A tryptophan in a loop of the target, a DUF551 domain-containing protein from Hymenobacter, was the most distinctive residue of this site. Its large indole ring offered an antibody Fv both a surface to pack against and a hydrogen-bond donor.

Target: MPPVTTPLWIARAQQLPQPNQQVLVYVPTSWLEITVATYKPTNASKSAHMFVTPDPRGVDRYVKGVTHWMPLPAPPELTNPT

Starting Fv: VH: EVQLVESGGGLVQPKGSLKLSCAASGFTFSKHGMNWVRQAPGKGLEWVARIFNELLDYVTYYADSVKDRFTISRDDSQSMLYLQMNNLKTEDTAMYYCVRGGMKYWGQGTSVTVSS VL: DIQMTQSPASLSASVGETVTITCRASGNIDYKVAWFQQKQGKSPQLLVYNADSLMDGVPSRFSGSGSGTQYSLKINSLQPEDFGSYYCQHVEMSSVTFGGGTKLEIK

Here is the predicted structure of the unmutated complex.
Amino acid sequence: MPPVTTPLWIARAQQLPQPNQQVLVYVPTSWLEITVATYKPTNASKSAHMFVTPDPRGVDRYVKGVTHWMPLPAPPELTNPT
Amino acid sequence: EVQLVESGGGLVQPKGSLKLSCAASGFTFSKHGMNWVRQAPGKGLEWVARIFNELLDYVTYYADSVKDRFTISRDDSQSMLYLQMNNLKTEDTAMYYCVRGGMKYWGQGTSVTVSS
Amino acid sequence: DIQMTQSPASLSASVGETVTITCRASGNIDYKVAWFQQKQGKSPQLLVYNADSLMDGVPSRFSGSGSGTQYSLKINSLQPEDFGSYYCQHVEMSSVTFGGGTKLEIK
């Protein structure tokens, strides 16, 4: 009976994630469009908007063109009646 | 599977008009930006126009070569992309491809020939 | 707008050879480049995105590299199915730019 809701994308201009928070990002110009990135503000400016993708095989890279983000969903819940 | 099927190409005279269509299936069309890309015979790829999804207010952009002559539009309820081409020039002769925003998925193209 | 200068315009090579195609951007594009393959009479297919990430199903003999303004696509041990045209691409919000293309022909 719970309503199915559309996930809420947050415009980066309205709100930034917590430092080092891993989030879904929407990059309308990218070939994947949606990917996981980590928000890492720089020491030079706390308002700097920097998202990086942690590549398991390599170097963190800036993800340019992020327009929106959202928190990662919680892992699926078990359906056990406890 | 993702499918993009272009139609509406043909032979048209200079200064004429033509409207291209692209029918999309196999994905949630309304969640993706869309593009038109063209290729003149024996030449390279040239981006023509893009339209973003509702999240970006359906904003559109055009290559300078077609600005003010071409109009990209979409109908999310019918999963259709369009390209209205006005004041056509011989330089517009090309294969026109419908391309999903991530550029992974391309249609097979529809041919436009602008000739007197 | 960023311009993409691709070289060479054409290239002849034999099966088994290694070739490199280069794309130079008019400004720093920070890995925001893709490579496409187009076989004669077919639509282009995305091979590499973000400079060096291979699309699923692309053979490991393809590799992308580069940084800043200069990027390359390398094809090791050419196979008969690799002949065709190749294009680099850079994308921004307001524009999409392809390189001029490289026609890779069998020697």

In the starting model, both the heavy chain (HC) and the light chain (LC) met this tryptophan, target W31. The HC also covered target Y26 and P28, while the LC reached target R61 and K64. Numbering ran sequentially along each chain.

All structures and binding outcomes here were computed, and none was measured. Each mutant was built on and compared with the baseline, the best design up to that point.

## Mutant 1

HC L56D/G102N was combined with LC V33L. HC L56 had packed against target Y26 and P28, while the other two only grazed the W31 loop. Computed binding went down sharply, and no reliable pose emerged. Placing a charge against an aromatic ring and a proline may have been costly.

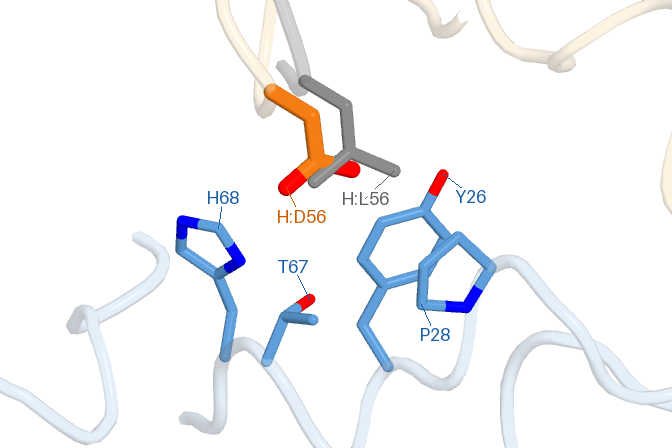
HC L56D beside target Y26, P28, T67 and H68, with the old side chain gray, the new one orange and the target blue. Here and below, any dashes link polar atoms that lie close in one sampled model; only those that persist from model to model count as bonds in the text.

## Mutant 2

HC N53G and LC Y49R/D52F replaced a hydrogen bond partner of target Y26, a ring lying against target W31 and L32, and a salt bridge partner of target R61, respectively. The modelled interface deteriorated badly, leaving no trustworthy pose. With three interactions disturbed at once, none could be singled out.

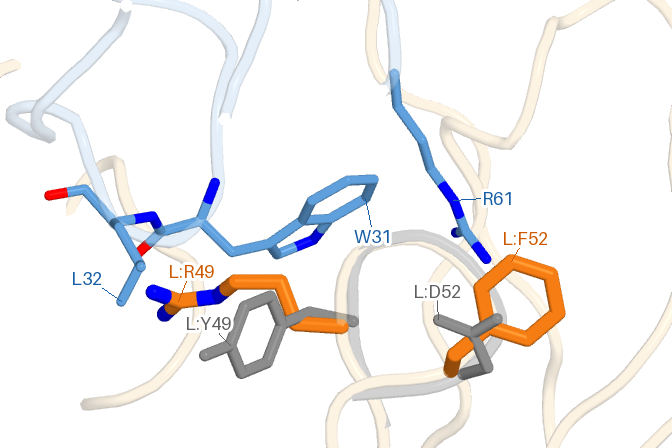
LC Y49R/D52F, overlaid on the baseline pose, near target W31, L32 and R61.

## Mutant 3

HC G102M came with LC K32Y/E92Y. LC K32 had hydrogen-bonded to target T29 and leaned on T29 and W31, whereas the others made only glancing contact. The changes were predicted to destabilize the complex severely. No dependable pose was found; three bulky replacements may have crowded the target loop.

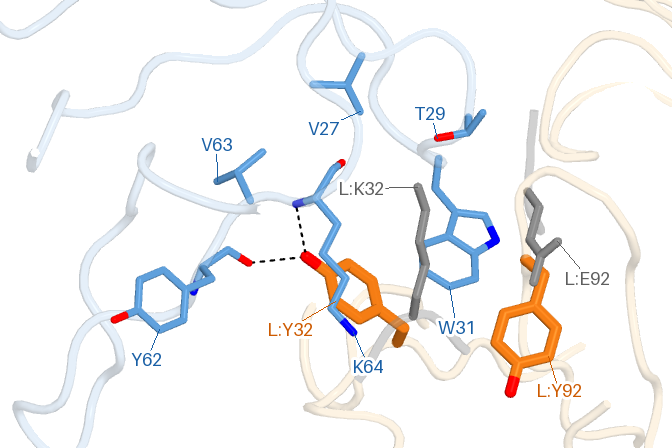
LC K32Y/E92Y near target T29, W31, Y62 and K64.

## Mutant 4

HC L56Y and LC D52G/E92F altered the leucine on target Y26 and P28, the aspartate paired with target R61, and a glutamate skimming target T29. Computed binding fell steeply, and the Fv could not be placed with confidence. Added aromatic bulk or the missing acid could each have contributed.

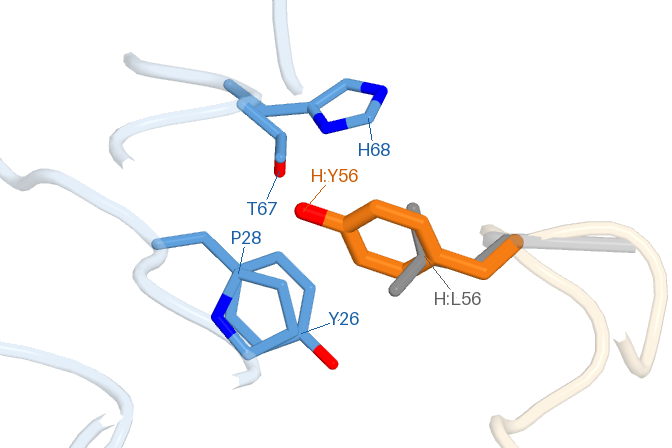
HC L56Y, superimposed on the baseline pose, beside target Y26, P28, T67 and H68.

## Mutant 5

HC G101S was joined by LC D30E/K32E. HC G101 had brushed target S30 and E33, LC D30 had formed a salt bridge with target K64, and LC K32 had engaged target T29 and W31. The modelled interface improved, and this became the baseline.

Both glutamates packed against target K64, with LC E30 also reaching Y62, although the salt bridge disappeared. HC S101 grazed target P28, and HC F52 gained T29. Target W31 traded LC A34, L46 and N50 for HC K104 and Y105. Reversing a positive charge near the target's lysine plausibly helped, though the whole interface had shifted.

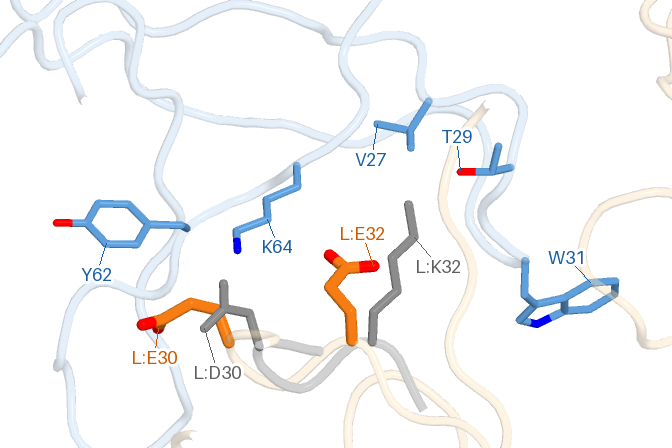
LC D30E/K32E near target T29, W31, Y62 and K64.

## Mutant 6

In HC F52H/L56S with LC Y31I, the two HC residues had shared target P28, F52 also touching T29 and L56 touching T67. LC Y31 had rested on target R61. Computed binding dropped a long way, with no credible pose. More polar side chains probably made a poorer cover for the proline.

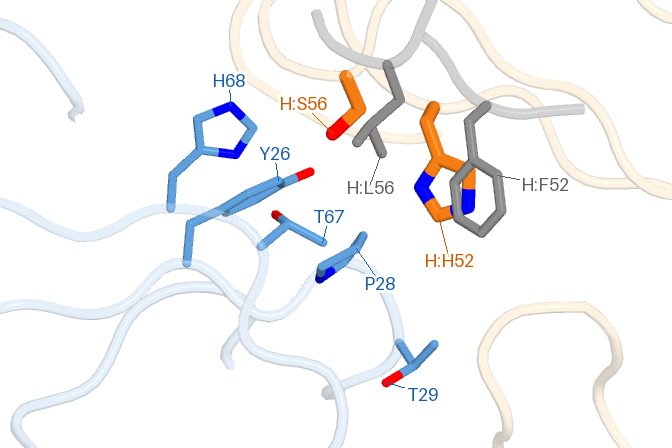
HC F52H/L56S around target Y26, P28, T29 and T67.

## Mutant 7

LC I29L/Y49F/D52G changed a marginal neighbour of target K64, the ring on target W31 and L32, and the acid bridging to target R61. This set was predicted to destabilize the complex. LC L29 and F49 kept their predecessors' contacts, but G52 made no lasting one, so losing the interaction with R61 was the likeliest cause.

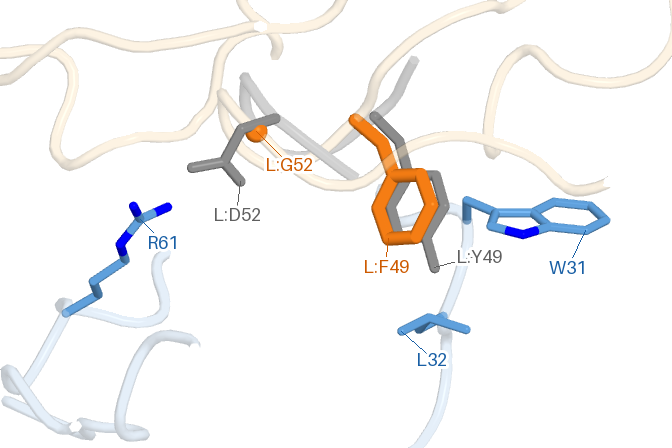
LC Y49F/D52G with target W31, L32 and R61.

## Mutant 8

Before HC R50Q/G102S/K104I, R50 and G102 had only skirted the target loop, while K104 had packed on target W31. The modelled interface deteriorated. HC S102 and LC L46 gained packing on the tryptophan, and S102 also met target E33. However, HC I104 barely reached W31, HC Y105 left it, HC Q50 lost touch with the target, and LC M93 left target T67. Removing two positive charges from a surface facing target E33 may also have hurt.

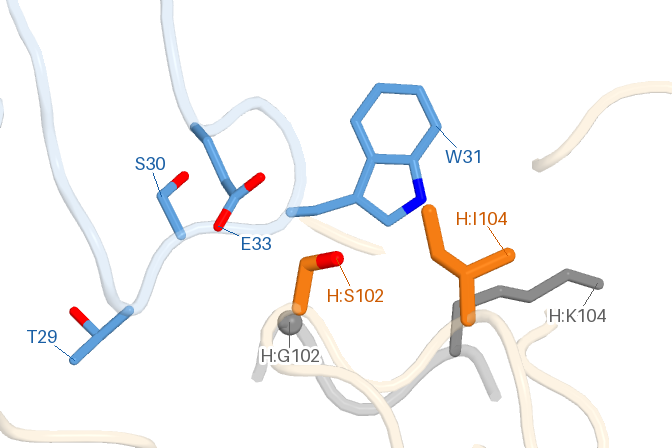
HC G102S/K104I against target T29, S30, W31 and E33.

## Mutant 9

HC F52Y/Y105W and LC D52N replaced residues touching target P28 and T29, W31, and R61, respectively. Computed binding stayed about level, and the baseline was kept. HC Y52 retained P28, HC W105 only grazed W31, and LC N52 hydrogen-bonded to R61. HC R100 gained a salt bridge with target E33, perhaps offsetting the losses. A neutral polar partner for R61 thus seemed tolerable in this setting.

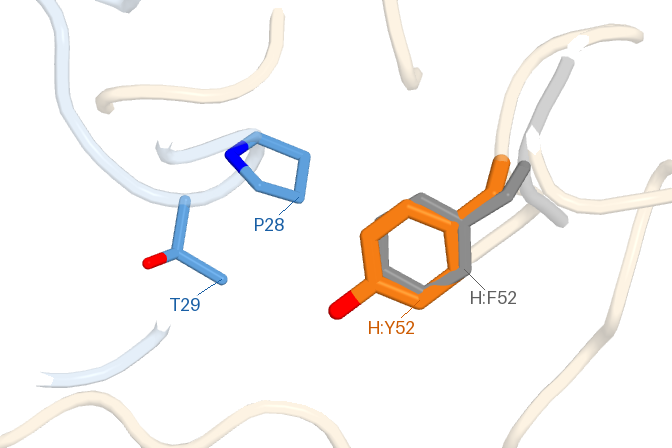
HC F52Y beside target P28 and T29.

## Mutant 10

HC F52E/G102S/K104Y exchanged the ring on target P28 and T29, a glycine at the edge of the loop, and the lysine on target W31. A large destabilization was predicted, and no convincing pose remained. As in mutant 6, HC position 52 had lost its hydrophobic ring, a plausible but unisolated cause.

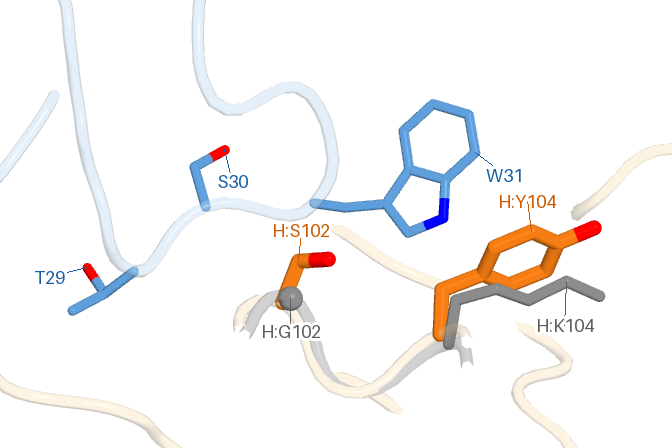
HC G102S/K104Y near target T29, S30 and W31.

## Mutant 11

HC K104R accompanied LC V33L/M93R. HC K104 had lain against target W31 and LC M93 against target T67, while LC V33 had no consistent contact. Computed binding went up, making this the new baseline.

HC R104 hydrogen-bonded to the backbone of W31, a role suited to arginine's reach and multiple donors. LC L33 and R93 merely brushed the target. LC E30 and E32 both formed salt bridges with target K64, and HC M103 packed on W31, although HC Y105 left that ring and HC H32 lost its bond to target E33. The new polar contacts probably outweighed the losses. LC V33L, also present in mutant 1, was evidently acceptable here.

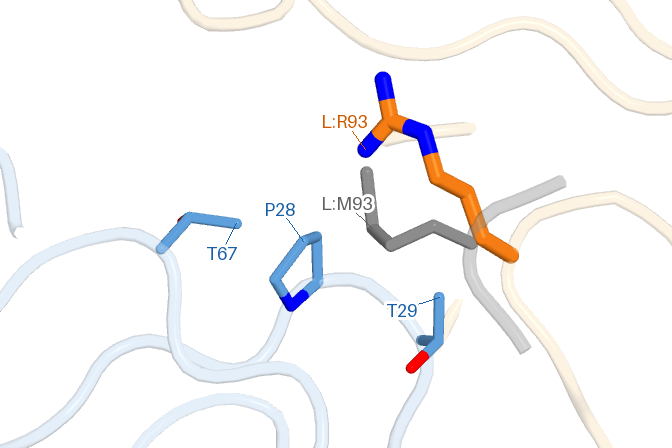
LC M93R near target P28, T29 and T67.

## Mutant 12

HC S101I was paired with LC E32I/A34V. HC S101 had lightly touched target P28 and E33, LC E32 had bridged to target K64, and LC A34 had sat against target W31. The modelled interface deteriorated greatly and yielded no reliable pose. The branched side chains removed an acid and may have crowded the tryptophan.

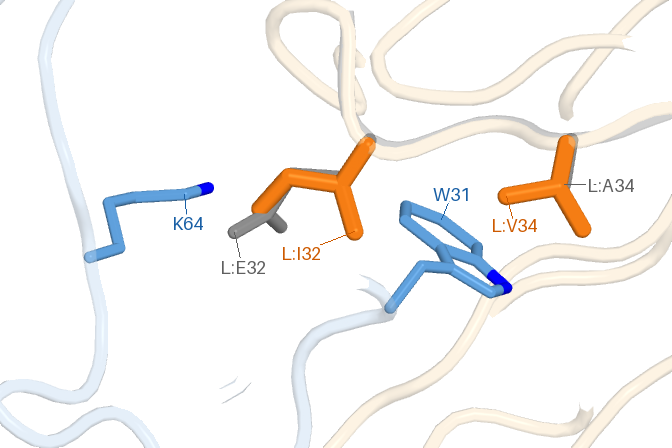
LC E32I/A34V, laid over the baseline pose, with target W31 and K64.

## Mutant 13

HC L55V and LC Y31I/A34G shrank residues that had packed on target Y26 and H68, R61, and W31, respectively. Computed binding went down heavily. LC I31 still met R61, but HC V55 hardly reached H68 and LC G34 hardly reached W31. The hydrogen bond from HC N53 to target Y26 and the salt bridge from LC E30 to target K64 also vanished. The shorter side chains apparently left the interface underfilled.

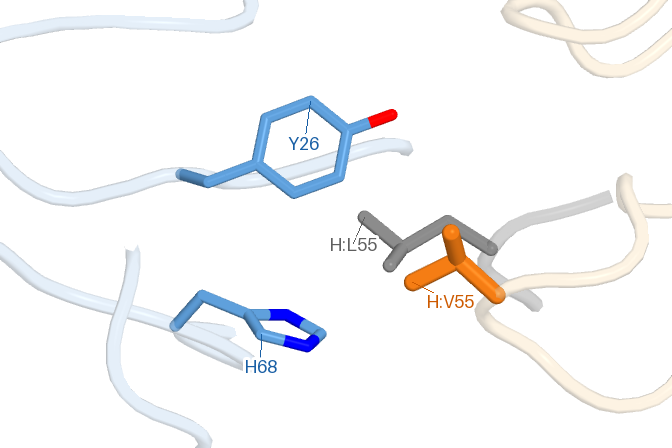
HC L55V beside target Y26 and H68.

## Mutant 14

HC K31M came with LC A34W/Y49M. HC K31 had grazed target Y26, both LC residues had flanked target W31, and Y49 had also touched target L32. The changes were predicted to be strongly destabilizing, and the pose was uncertain. A tryptophan in alanine's place may have occupied space the target's own ring needed.

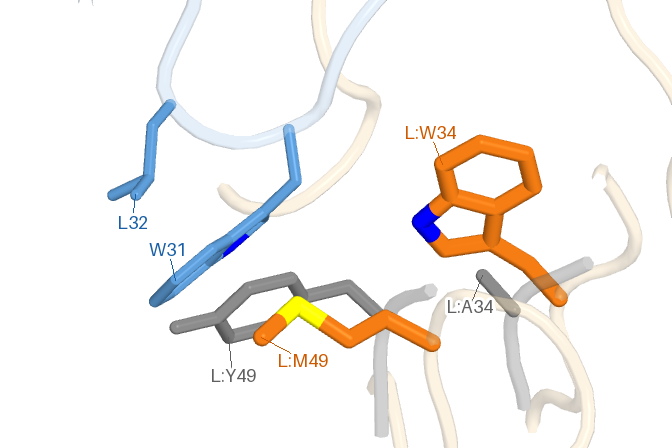
LC A34W/Y49M at target W31 and L32.

## Mutant 15

HC F52N and LC E30D/A34Y replaced the cover of target P28 and T29, a glutamate bonded to target H49 and K64, and the alanine against target W31. The modelled interface became far poorer.

HC N52 held no steady contact, and LC D30 packed on target Y62 and K64 without the former bonds. LC Y34 hydrogen-bonded to the W31 backbone, but that residue lost HC M103 and its hydrogen bond with LC Q89, while gaining HC R104 and Y105 against its ring. LC E32 also lost its salt bridge. Both an uncovered proline and a disturbed tryptophan pocket could explain the decline.

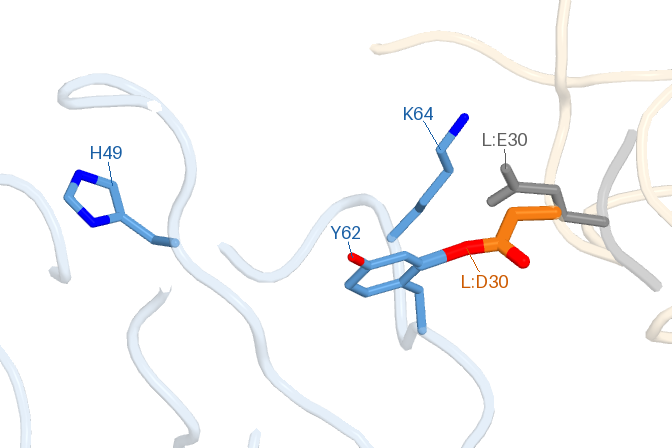
LC E30D near target H49, Y62 and K64.

## Mutant 16

LC E30D/E32L/V91I changed both salt bridge partners of target K64 and a valine packed on target W31. Computed binding plunged, with no confident placement of the Fv. Shortening one acid and removing the other probably left the lysine poorly matched.

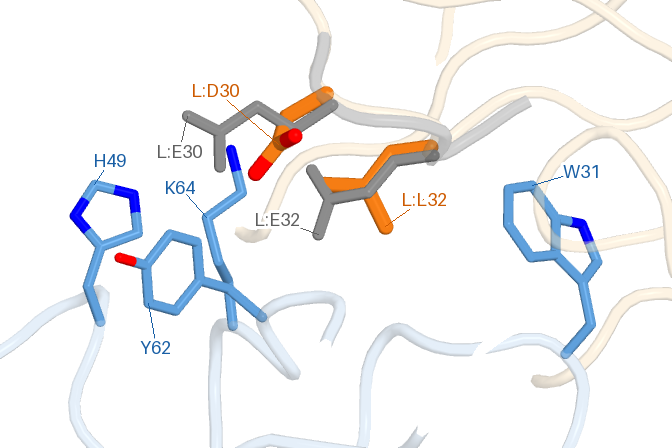
LC E30D/E32L, overlaid on the baseline pose, near target W31, H49, Y62 and K64.

## Mutant 17

HC G33L/M103Y was combined with LC V96T. Only HC M103 had made steady contact, against target W31. This combination was predicted to stabilize the complex and became the baseline.

HC L33 packed on target P28 and T29, HC Y103 kept the contact with W31, and LC T96 stayed clear of the target. HC H32 and S101 gained hydrogen bonds to target E33, and LC V91 reached T29. Filling the space beside the proline and giving the indole an aromatic neighbour were both plausible contributors.

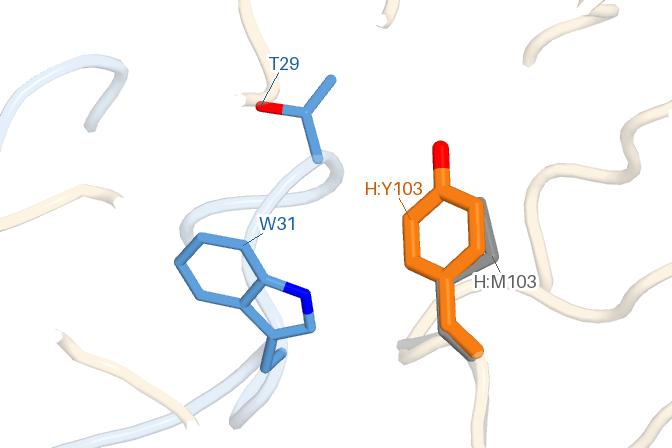
HC M103Y beside target T29 and W31.

## What the predictions favored

Mutant 17 was the best design overall, carrying HC G33L/G101S/M103Y/K104R and LC D30E/K32E/V33L/M93R/V96T. Its computed binding was far above that of the start, although the modelled interface was only moderately confident.

Final Fv: VH: EVQLVESGGGLVQPKGSLKLSCAASGFTFSKHLMNWVRQAPGKGLEWVARIFNELLDYVTYYADSVKDRFTISRDDSQSMLYLQMNNLKTEDTAMYYCVRSGYRYWGQGTSVTVSS VL: DIQMTQSPASLSASVGETVTITCRASGNIEYELAWFQQKQGKSPQLLVYNADSLMDGVPSRFSGSGSGTQYSLKINSLQPEDFGSYYCQHVERSSTTFGGGTKLEIK

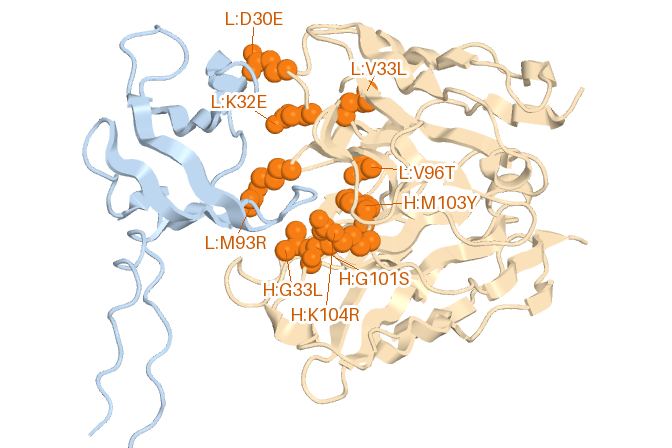
The final complex, with the target pale blue, the Fv pale orange and side chains differing from the start as orange spheres.

Since changes always came in threes, the preferences at individual positions remained inferences. Above all, the predictions favored a snug pocket for target W31: packing from HC Y103 and LC A34, L46, Y49 and V91, a hydrogen bond from LC Q89, and HC R104 bonding to its backbone.

Around target Y26, P28, T29, T67 and H68, they favored hydrophobic cover, with leucines at HC 33, 55 and 56 and phenylalanine or tyrosine at HC 52, alongside HC N53 bonding to Y26. Charged target residues suited polar partners: glutamates at LC 30 and 32 for K64, aspartate or possibly asparagine at LC 52 for R61, next to LC Y31, and HC H32 and S101 for E33.

The changes to avoid were those that recurred in poorer predicted binders: anything larger or smaller than alanine at LC 34, replacement of HC G102 or L56, small or strongly polar residues at HC 52, hydrophobic residues at LC 32, and loss of a polar partner for target R61.